Nanobody substitutions at the helical face of SixA

An arginine on a loop of the phosphohistidine phosphatase SixA, from Pseudomonadota, stands out at this site: the starting nanobody meets it with acidic side chains, an aromatic ring and its own backbone. Much of the remaining site is helical. All structures and binding effects described here come from computation, with nothing measured.

Target: MILTIWRHGQAGWAASDRRRELTDRGTDDIGFACPQFHAACEARQLPPPDLILHSPWLRTTQTAGILASAFTHAQLRSHPALQPGSRPPQVDILLESLLSGQDCPRHLLLVSHQPLVSQLVERYLGEPGQVPVLSPGALATLELEAVGPGVGRLLFWAMPPEYETSI

Starting nanobody: QVQLQESGGGLVQAGGSLRLSCAASGSIISTALVTWYRQAPGKQREWVATMAPNGGTDYASSVEGRFTLSRDNAKNTVYLQMNSLKPEDTAVYYCNLWHGGRKYWGQGTQVTVSS

Predicted starting complex, target first:
Amino acid sequence: MILTIWRHGQAGWAASDRRRELTDRGTDDIGFACPQFHAACEARQLPPPDLILHSPWLRTTQTAGILASAFTHAQLRSHPALQPGSRPPQVDILLESLLSGQDCPRHLLLVSHQPLVSQLVERYLGEPGQVPVLSPGALATLELEAVGPGVGRLLFWAMPPEYETSI
Amino acid sequence: QVQLQESGGGLVQAGGSLRLSCAASGSIISTALVTWYRQAPGKQREWVATMAPNGGTDYASSVEGRFTLSRDNAKNTVYLQMNSLKPEDTAVYYCNLWHGGRKYWGQGTQVTVSS
């Protein structure tokens, strides 16, 4: 399974954290990322996302919505394991259920928050430092055949503004 | 090129209702992220409501329970039903749409709620 872990775009201020929306910069970063990410997948002969899961917070809903508007064959769903305060073991349970299910996605895309997004990247790669701490709108794409520490392989990471891929 | 046409604004008394429409050129509403914003004179643009491509909706606290999003994919249109309108709902309402990684704006429709 291909796994992409994506931090929501830059978000503004609101009285309620759940209601913080993307800034204009945040939406524009994600919009620009769509063709860059598509090209990065095509260059590596990776399938496009076919399932997009996101935290139900506004900023992650907006980020995932922009992505889904570009990858229109992907299913789009919210999932509570991706919300603020969630921890890697909750995501492990989610991934295990998908890998053992009848309709395992070929390319799963997760949209979530710090610190969880960087914790997942480090957990599945098994060592820190392969990917910088994910800035707003940044992503890492991994290959996973199982769920657990160090069982994944880094394919690339990218961040705004250029979204040039790195290993 | 996608073009957006907002309609349904006007003058209404407090407690009244209006239904705004955002019609897109092309069959894209079913896969778009659609957001309503509003802007009163001298104020910053305020997020009102969002419909995700899967049809999921979310609302600003100031309008939750009073405003409802819906869509008609056959008409390529998103609707904002505004009930129990208050004078503080007075603004120009803008439809914003994301599709194919591109952003589109309508020109806005005026809503005026008299006390």
């Amino acid at each position: 399974m291909i796994l992409t872990i994506w931090r929501h775009g830059q978000a503004g201020w609101a009285a309620s954290d759940r209601r913080r929306e993307l800034t204009d910069r945040g939406t524009d970063d994600i919009g620009f990322a769509c063709p860059q990410f598509h090209a990065a997948c095509e260059a590596r002969q990776l399938p496009p996302p076919d399932l997009i899961l996101h935290s139900p917070w506004l900023r992650t809903t907006q980020t995932a919505g922009i992505l889904a508007s570009a990858f229109t064959h992907a299913q789009l769903r919210s999932h509570p394991a991706l919300q603020p305060g969630s921890r890697p073991p909750q995501v492990d349970i989610l991934l295990e259920s998908l890998l053992s299910g009848q309709d395992c996605p070929r390319h799963l895309l997760l949209v979530s928050h710090q610190p969880l997004v960087s914790q997942l990247v480090e957990r599945y790669l098994g060592e820190p430092g392969q990917v910088p701490v994910l800035s707003p709108g940044a992503l890492a794409t991994l290959e996973l055949e199982a769920v657990g520490p160090g069982v994944g392989r880094l394919l690339f990471w990218a961040m705004p503004p250029e979204y040039e891929t790195s290993i | 090129q996608v073009q957006l046409q907002e309609s349904g604004g006007g003058l209404v008394q407090a407690g009244g209702s209006l239904r705004l429409s955002c019609a897109a050129s092309g069959s894209i509403i079913s896969t778009a992220l659609v957001t309503w914003y509003r802007q009163a004179p001298g104020k910053q643009r305020e997020w009102v409501a969002t419909m995700a491509p899967n049809g999921g909706t979310d609302y600003a606290s100031s309008v939750e329970g009073r405003f409802t999003l819906s869509r008609d994919n056959a008409k390529n249109t998103v609707y904002l039903q505004m009930n129990s309108l208050k004078p503080e709902d007075t603004a120009v309402y803008y439809c914003n749409l994301w599709h194919g990684g591109r952003k589109y704006w309508g020109q806005g429709t005026q809503v005026t709620v008299s006390s």

Numbering is sequential along each chain, with no antibody scheme. That arginine is target R19, salt-bridged to binder D58 and E64. Binder L33 and W98 lie against the helices, and CDR2 reaches the strand carrying target L76. Each variant is built on and compared with the best design so far, and its substitutions carry forward only if it comes out ahead.

N54→D, in CDR2, gives a large predicted loss. The asparagine rests on target L76 and hydrogen-bonds to its backbone, whereas the aspartate bonds to target S78. The pose shifts, with binder T31 leaving target T72 and binder L33 sliding from target Q62 and G65 to L58 and T61. In this background, the new bonds seem to come at the expense of the wider fit.

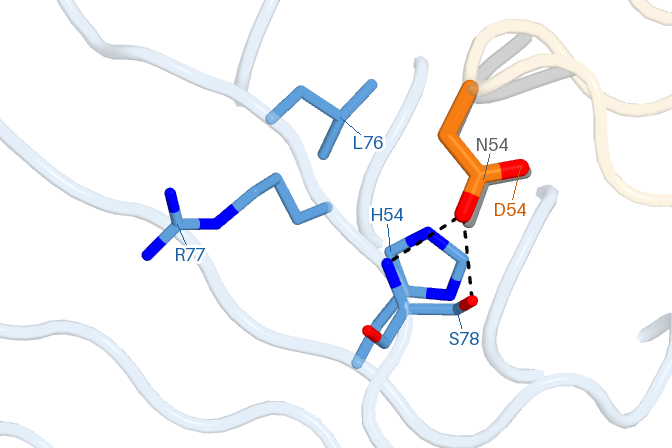
N54→D near target H54, L76, R77 and S78, with the old binder laid onto the new pose, the old side chain gray, the new one orange and target residues blue. Only one of the repeated predictions is pictured each time, with dashes for its possible hydrogen bonds; the text counts only contacts that most of the models share.

A32→S, in CDR1, comes out ahead in the prediction and is kept. Both residues only graze target S69, so the contacts do not explain the gain.

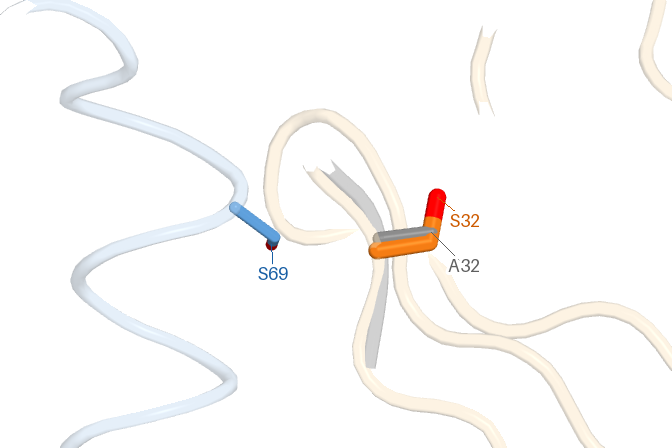
A32→S beside target S69.

L33→S + G101→H is far less likely to bind, by the model. The nanobody takes a different pose. CDR1 position 33 gives up target Q62 and G65 and merely brushes P132, while the CDR3 histidine lies against target W157, T165 and S166 and bonds to the E164 backbone. Either substitution could be behind the move.

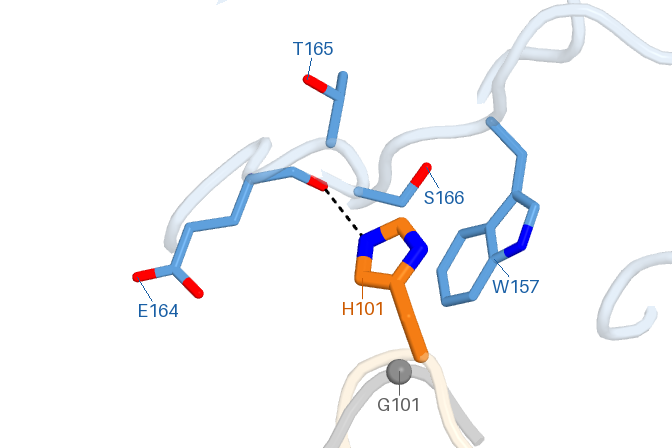
G101→H with target W157, E164, T165 and S166, the old binder laid onto the new pose.

D58→T + Y59→V, both in CDR2, underperforms in silico. Valine keeps the backbone hydrogen bond to target R19, but threonine loses the salt bridge and finds no lasting partner. Giving up that contact with nothing in return is a plausible cause, though the lost tyrosine ring may matter too.

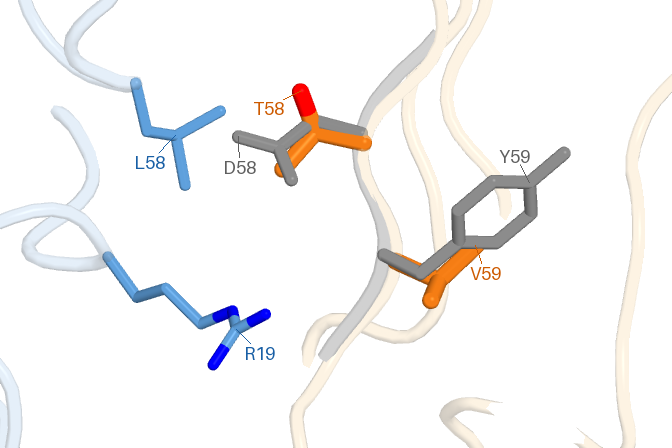
D58→T + Y59→V near target R19 and L58.

S32→T + L33→F is predicted to destabilize the complex severely, and the model cannot place the binder reliably. Leucine fits against target Q62 and G65, where a helix glycine leaves a shallow patch. Phenylalanine may be too bulky for it, although the added methyl at binder position 32 could contribute.

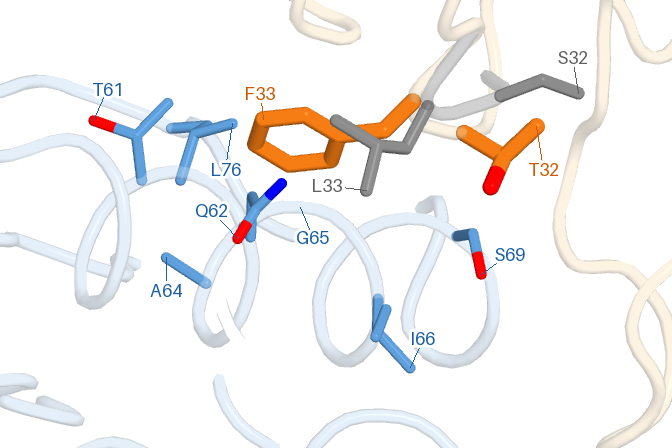
S32→T + L33→F laid onto the earlier pose, near target Q62, G65 and S69.

T50→V + N54→H, in CDR2, brings a predicted gain and becomes the best design so far. Threonine lightly touches target L58 and Q62, and valine just L58, a neighbor that should suit its nonpolar character. The histidine trades the bond to the target L76 backbone for one to the target's own H54, and rests against target L76 and R77. Neither substitution can take sole credit.

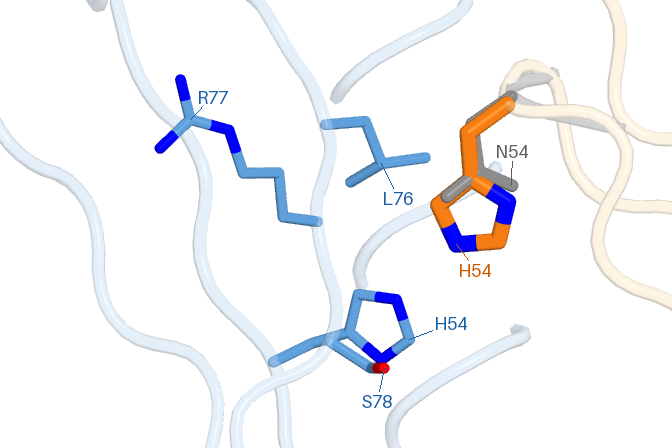
N54→H with target H54, L76, R77 and S78.

With Y59→P, the design falls far behind in the prediction. The backbone bond to target R19 survives, and binder P53 gains contact with target A68, but binder H54 loses target L76. Proline restricts the backbone and removes an aromatic ring, either of which might unsettle CDR2.

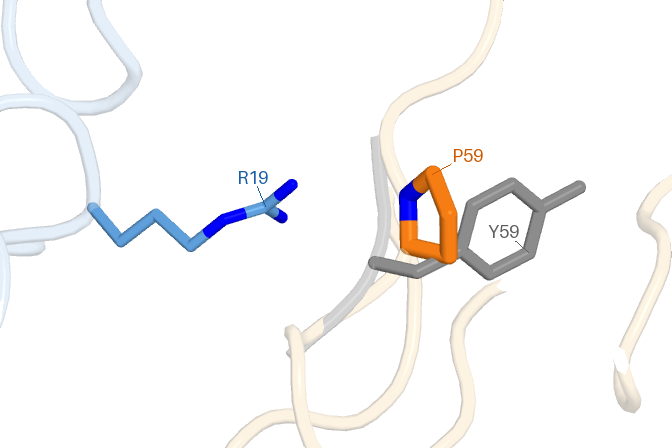
Y59→P beside target R19.

K103→R, in CDR3, is less likely to bind, by the model. Arginine retains the salt bridge to target D28 and adds a hydrogen bond to T27 on the same helix. The contacts offer no reason for the loss, and show that an extra bond need not improve a design.

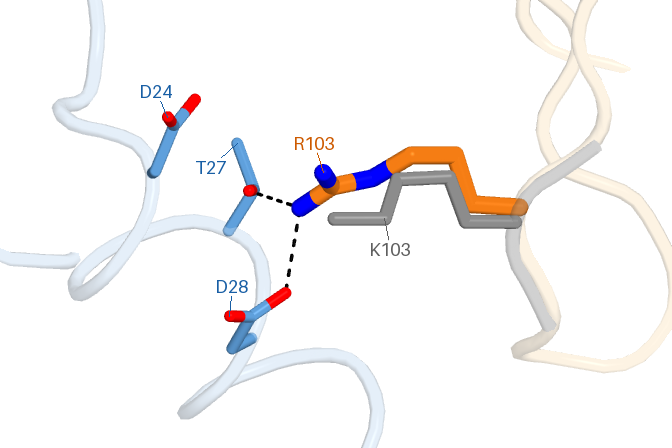
K103→R with target D24, T27 and D28.

G101→N produces a large predicted loss, leaving no trustworthy pose. In the best design so far, this CDR3 glycine hydrogen-bonds through its backbone to target S69. A side chain may crowd the helix or disfavor the loop shape, which would also fit the earlier histidine variant.

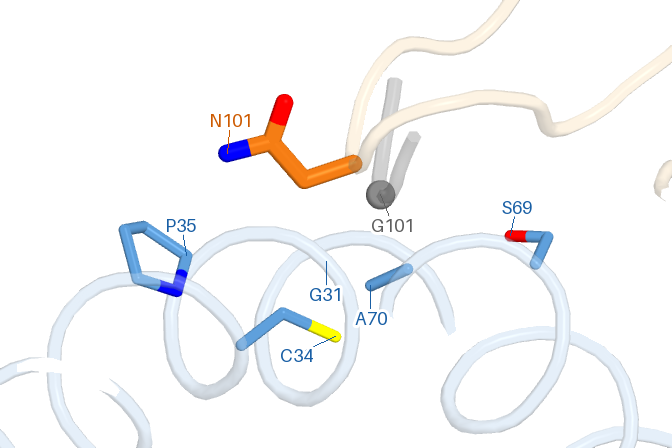
G101→N near target G31, C34, P35, S69 and A70.

L33→S on its own underperforms badly in silico, and the binder's placement becomes uncertain. Serine is small and polar, and probably cannot cover target Q62 and G65 as leucine does. This substitution is thus damaging even without the histidine it was paired with before.

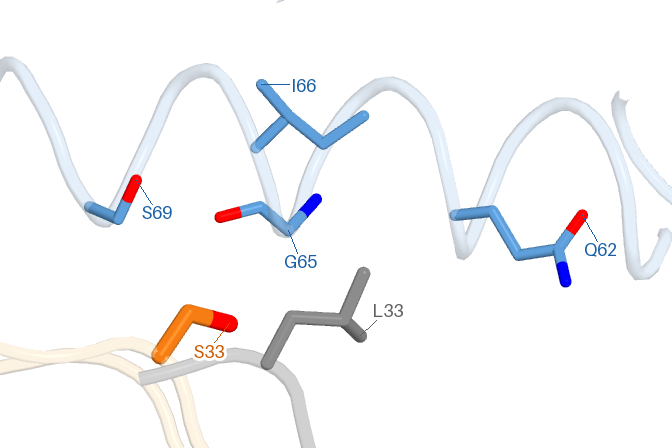
L33→S facing target Q62, G65, I66 and S69.

G100→S, in CDR3, is predicted to destabilize the complex sharply. The backbone-to-backbone hydrogen bond with target S69 remains, so no lost contact accounts for it. Glycine tolerates backbone angles that other residues resist, and this close approach to the helix may depend on that freedom.

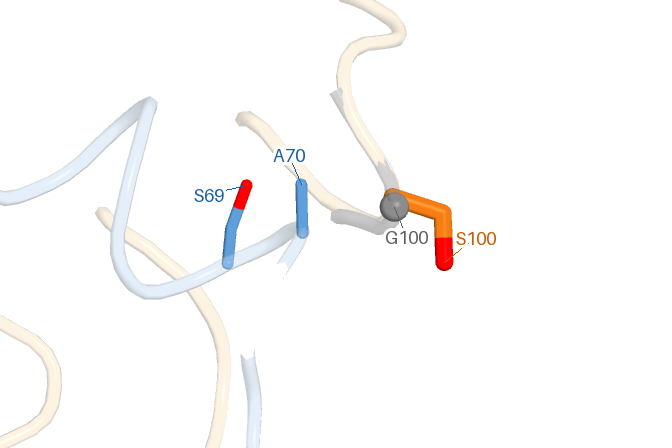
G100→S beside target S69 and A70.

Y59→N + G100→I comes out far behind in the prediction, with no dependable binding geometry. The original residues bond through their backbones to target R19 and S69, respectively. If serine is poorly tolerated at position 100, branched isoleucine is probably harder still, but the tyrosine substitution may share the blame.

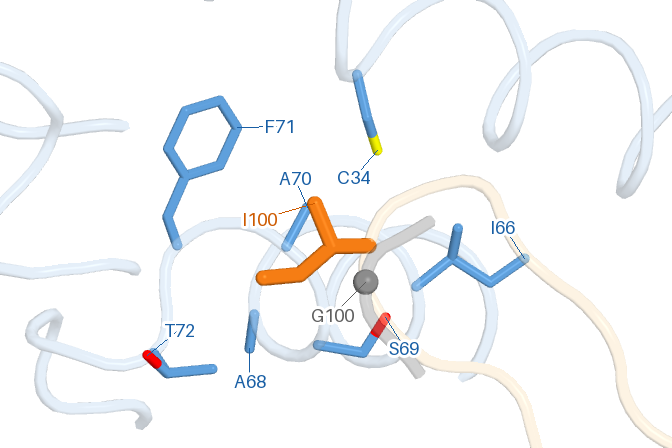
G100→I laid onto the earlier pose, near target I66, S69, A70 and T72.

H54→W + H99→S makes binding much less likely, by the model, which settles on no clear pose. Binder H54 had engaged target H54, L76 and R77, while H99 in CDR3 only skimmed target S69. The larger ring may fit poorly beside the strand, or H99 may help shape its loop.

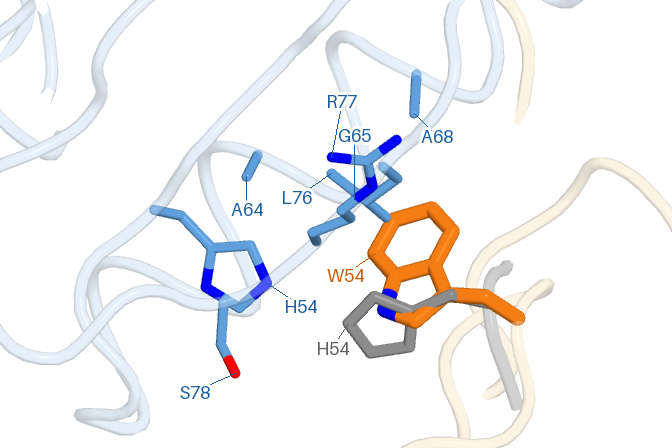
H54→W laid onto the earlier pose, near target H54, L76, R77 and S78.

For T31→R + L33→E, the predicted loss is large and the pose is unresolved. These CDR1 substitutions put long, charged side chains where threonine meets target T72 and leucine meets Q62 and G65. Burying a carboxylate against that helix is probably costly, though the arginine's effect cannot be separated out.

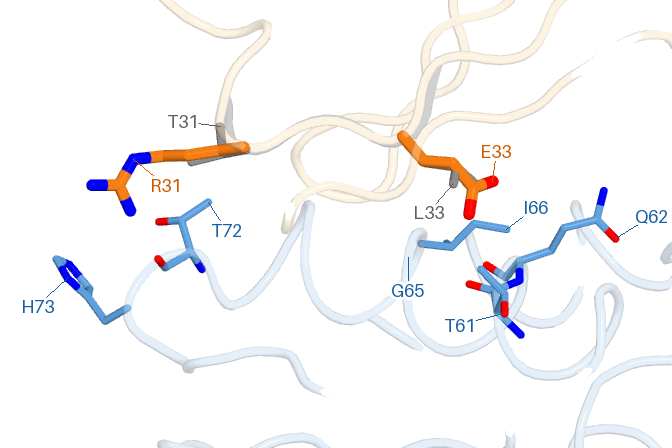
T31→R + L33→E laid onto the earlier pose, near target Q62, G65 and T72.

H54→D + D58→L outperforms the best design so far in silico, and both substitutions are kept. Aspartate holds contact with target L76 but drops the histidine's contacts with target H54 and R77. Leucine exchanges the R19 salt bridge for packing against target L58 and T61, and binder S61 now touches R19. Nonpolar contact may repay the lost bridge in a way that threonine did not, but the substitutions are not tested apart. Aspartate at 54 fared badly in the starting design, so its effect appears to depend on its surroundings.

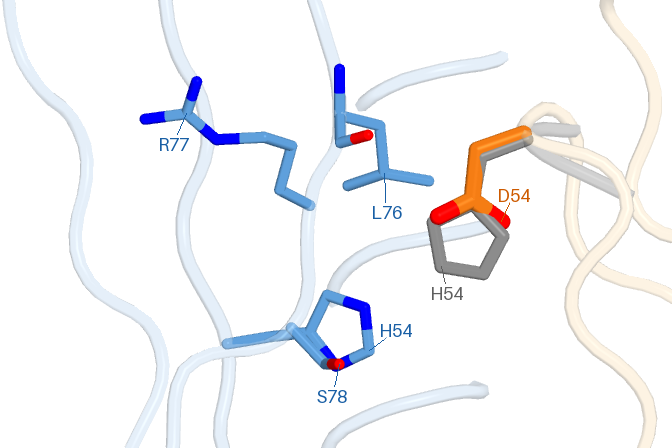
H54→D with target H54, L76, R77 and S78.

L33→Y + D54→E is far less likely to bind, by the model, and no convincing complex emerges. Both side chains grow, at the contacts with target Q62 and G65 and with target L76, respectively. Tyrosine may overfill the helix patch, as suspected for phenylalanine, though the longer acid could also interfere.

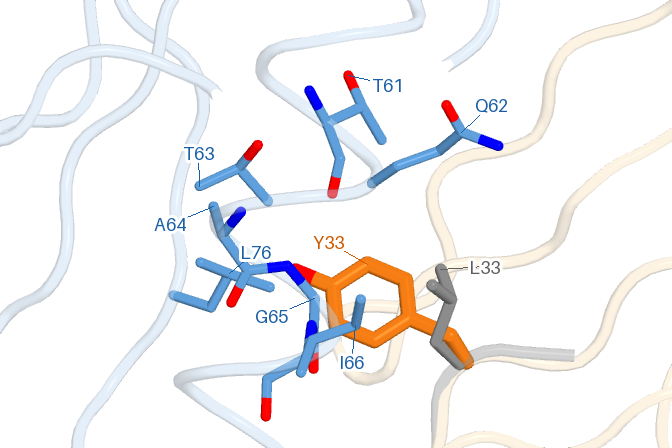
L33→Y laid onto the earlier pose, near target T61, Q62, G65 and I66.

D54→W alone ends up far behind in the prediction. Tryptophan keeps the contact with target L76 and adds one with target H54, so the contacts do not explain the result. Together with the earlier tryptophan variant, it suggests that this position handles so large a ring poorly.

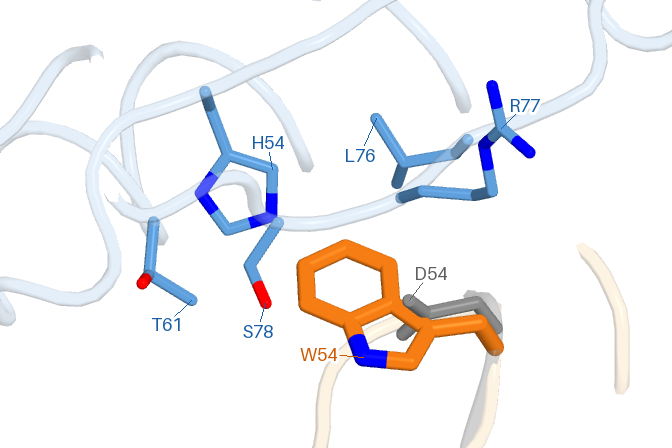
D54→W among target H54, T61, L76, R77 and S78.

The best design overall carries A32→S + T50→V + N54→D + D58→L relative to the start. It is far more likely to bind than the starting nanobody, by the model, and its interface is predicted with confidence.

Final nanobody: QVQLQESGGGLVQAGGSLRLSCAASGSIISTSLVTWYRQAPGKQREWVAVMAPDGGTLYASSVEGRFTLSRDNAKNTVYLQMNSLKPEDTAVYYCNLWHGGRKYWGQGTQVTVSS

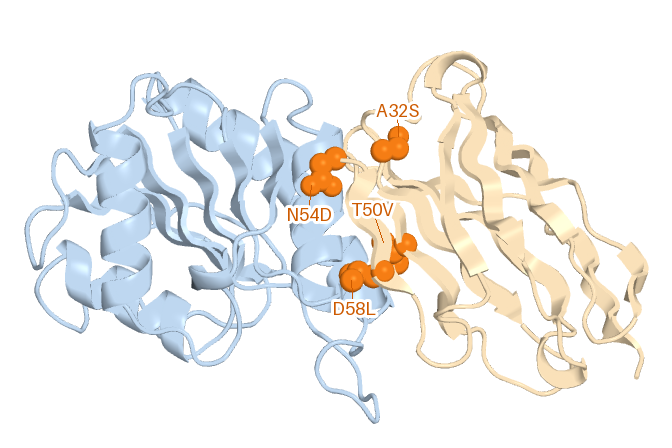
The final complex, with the target pale blue, the binder pale orange and side chains that differ from the start as orange spheres.

Against this face of SixA, the predictions favor a medium-sized aliphatic residue over target Q62 and G65: every variant replacing binder L33 shows a large predicted loss. They favor glycines at 100 and 101, whose backbones bond to target S69, and lysine over arginine at 103, opposite target D28. In CDR2, they favor the combination of V50 and L58 against target L58, a compact residue at 54 beside target L76, and tyrosine retained at 59.

Binder W98 against target T27, G31 and I66, W47 and Y37 around target E21, and the salt bridges from binder R45 to target D24 and binder E64 to target R19 also carry the modelled interface, though none is varied here. The predictions argue against shrinking L33, adding side chains at the CDR3 glycines, or placing tryptophan at 54 or proline at 59, and probably against aromatic or charged residues at 33.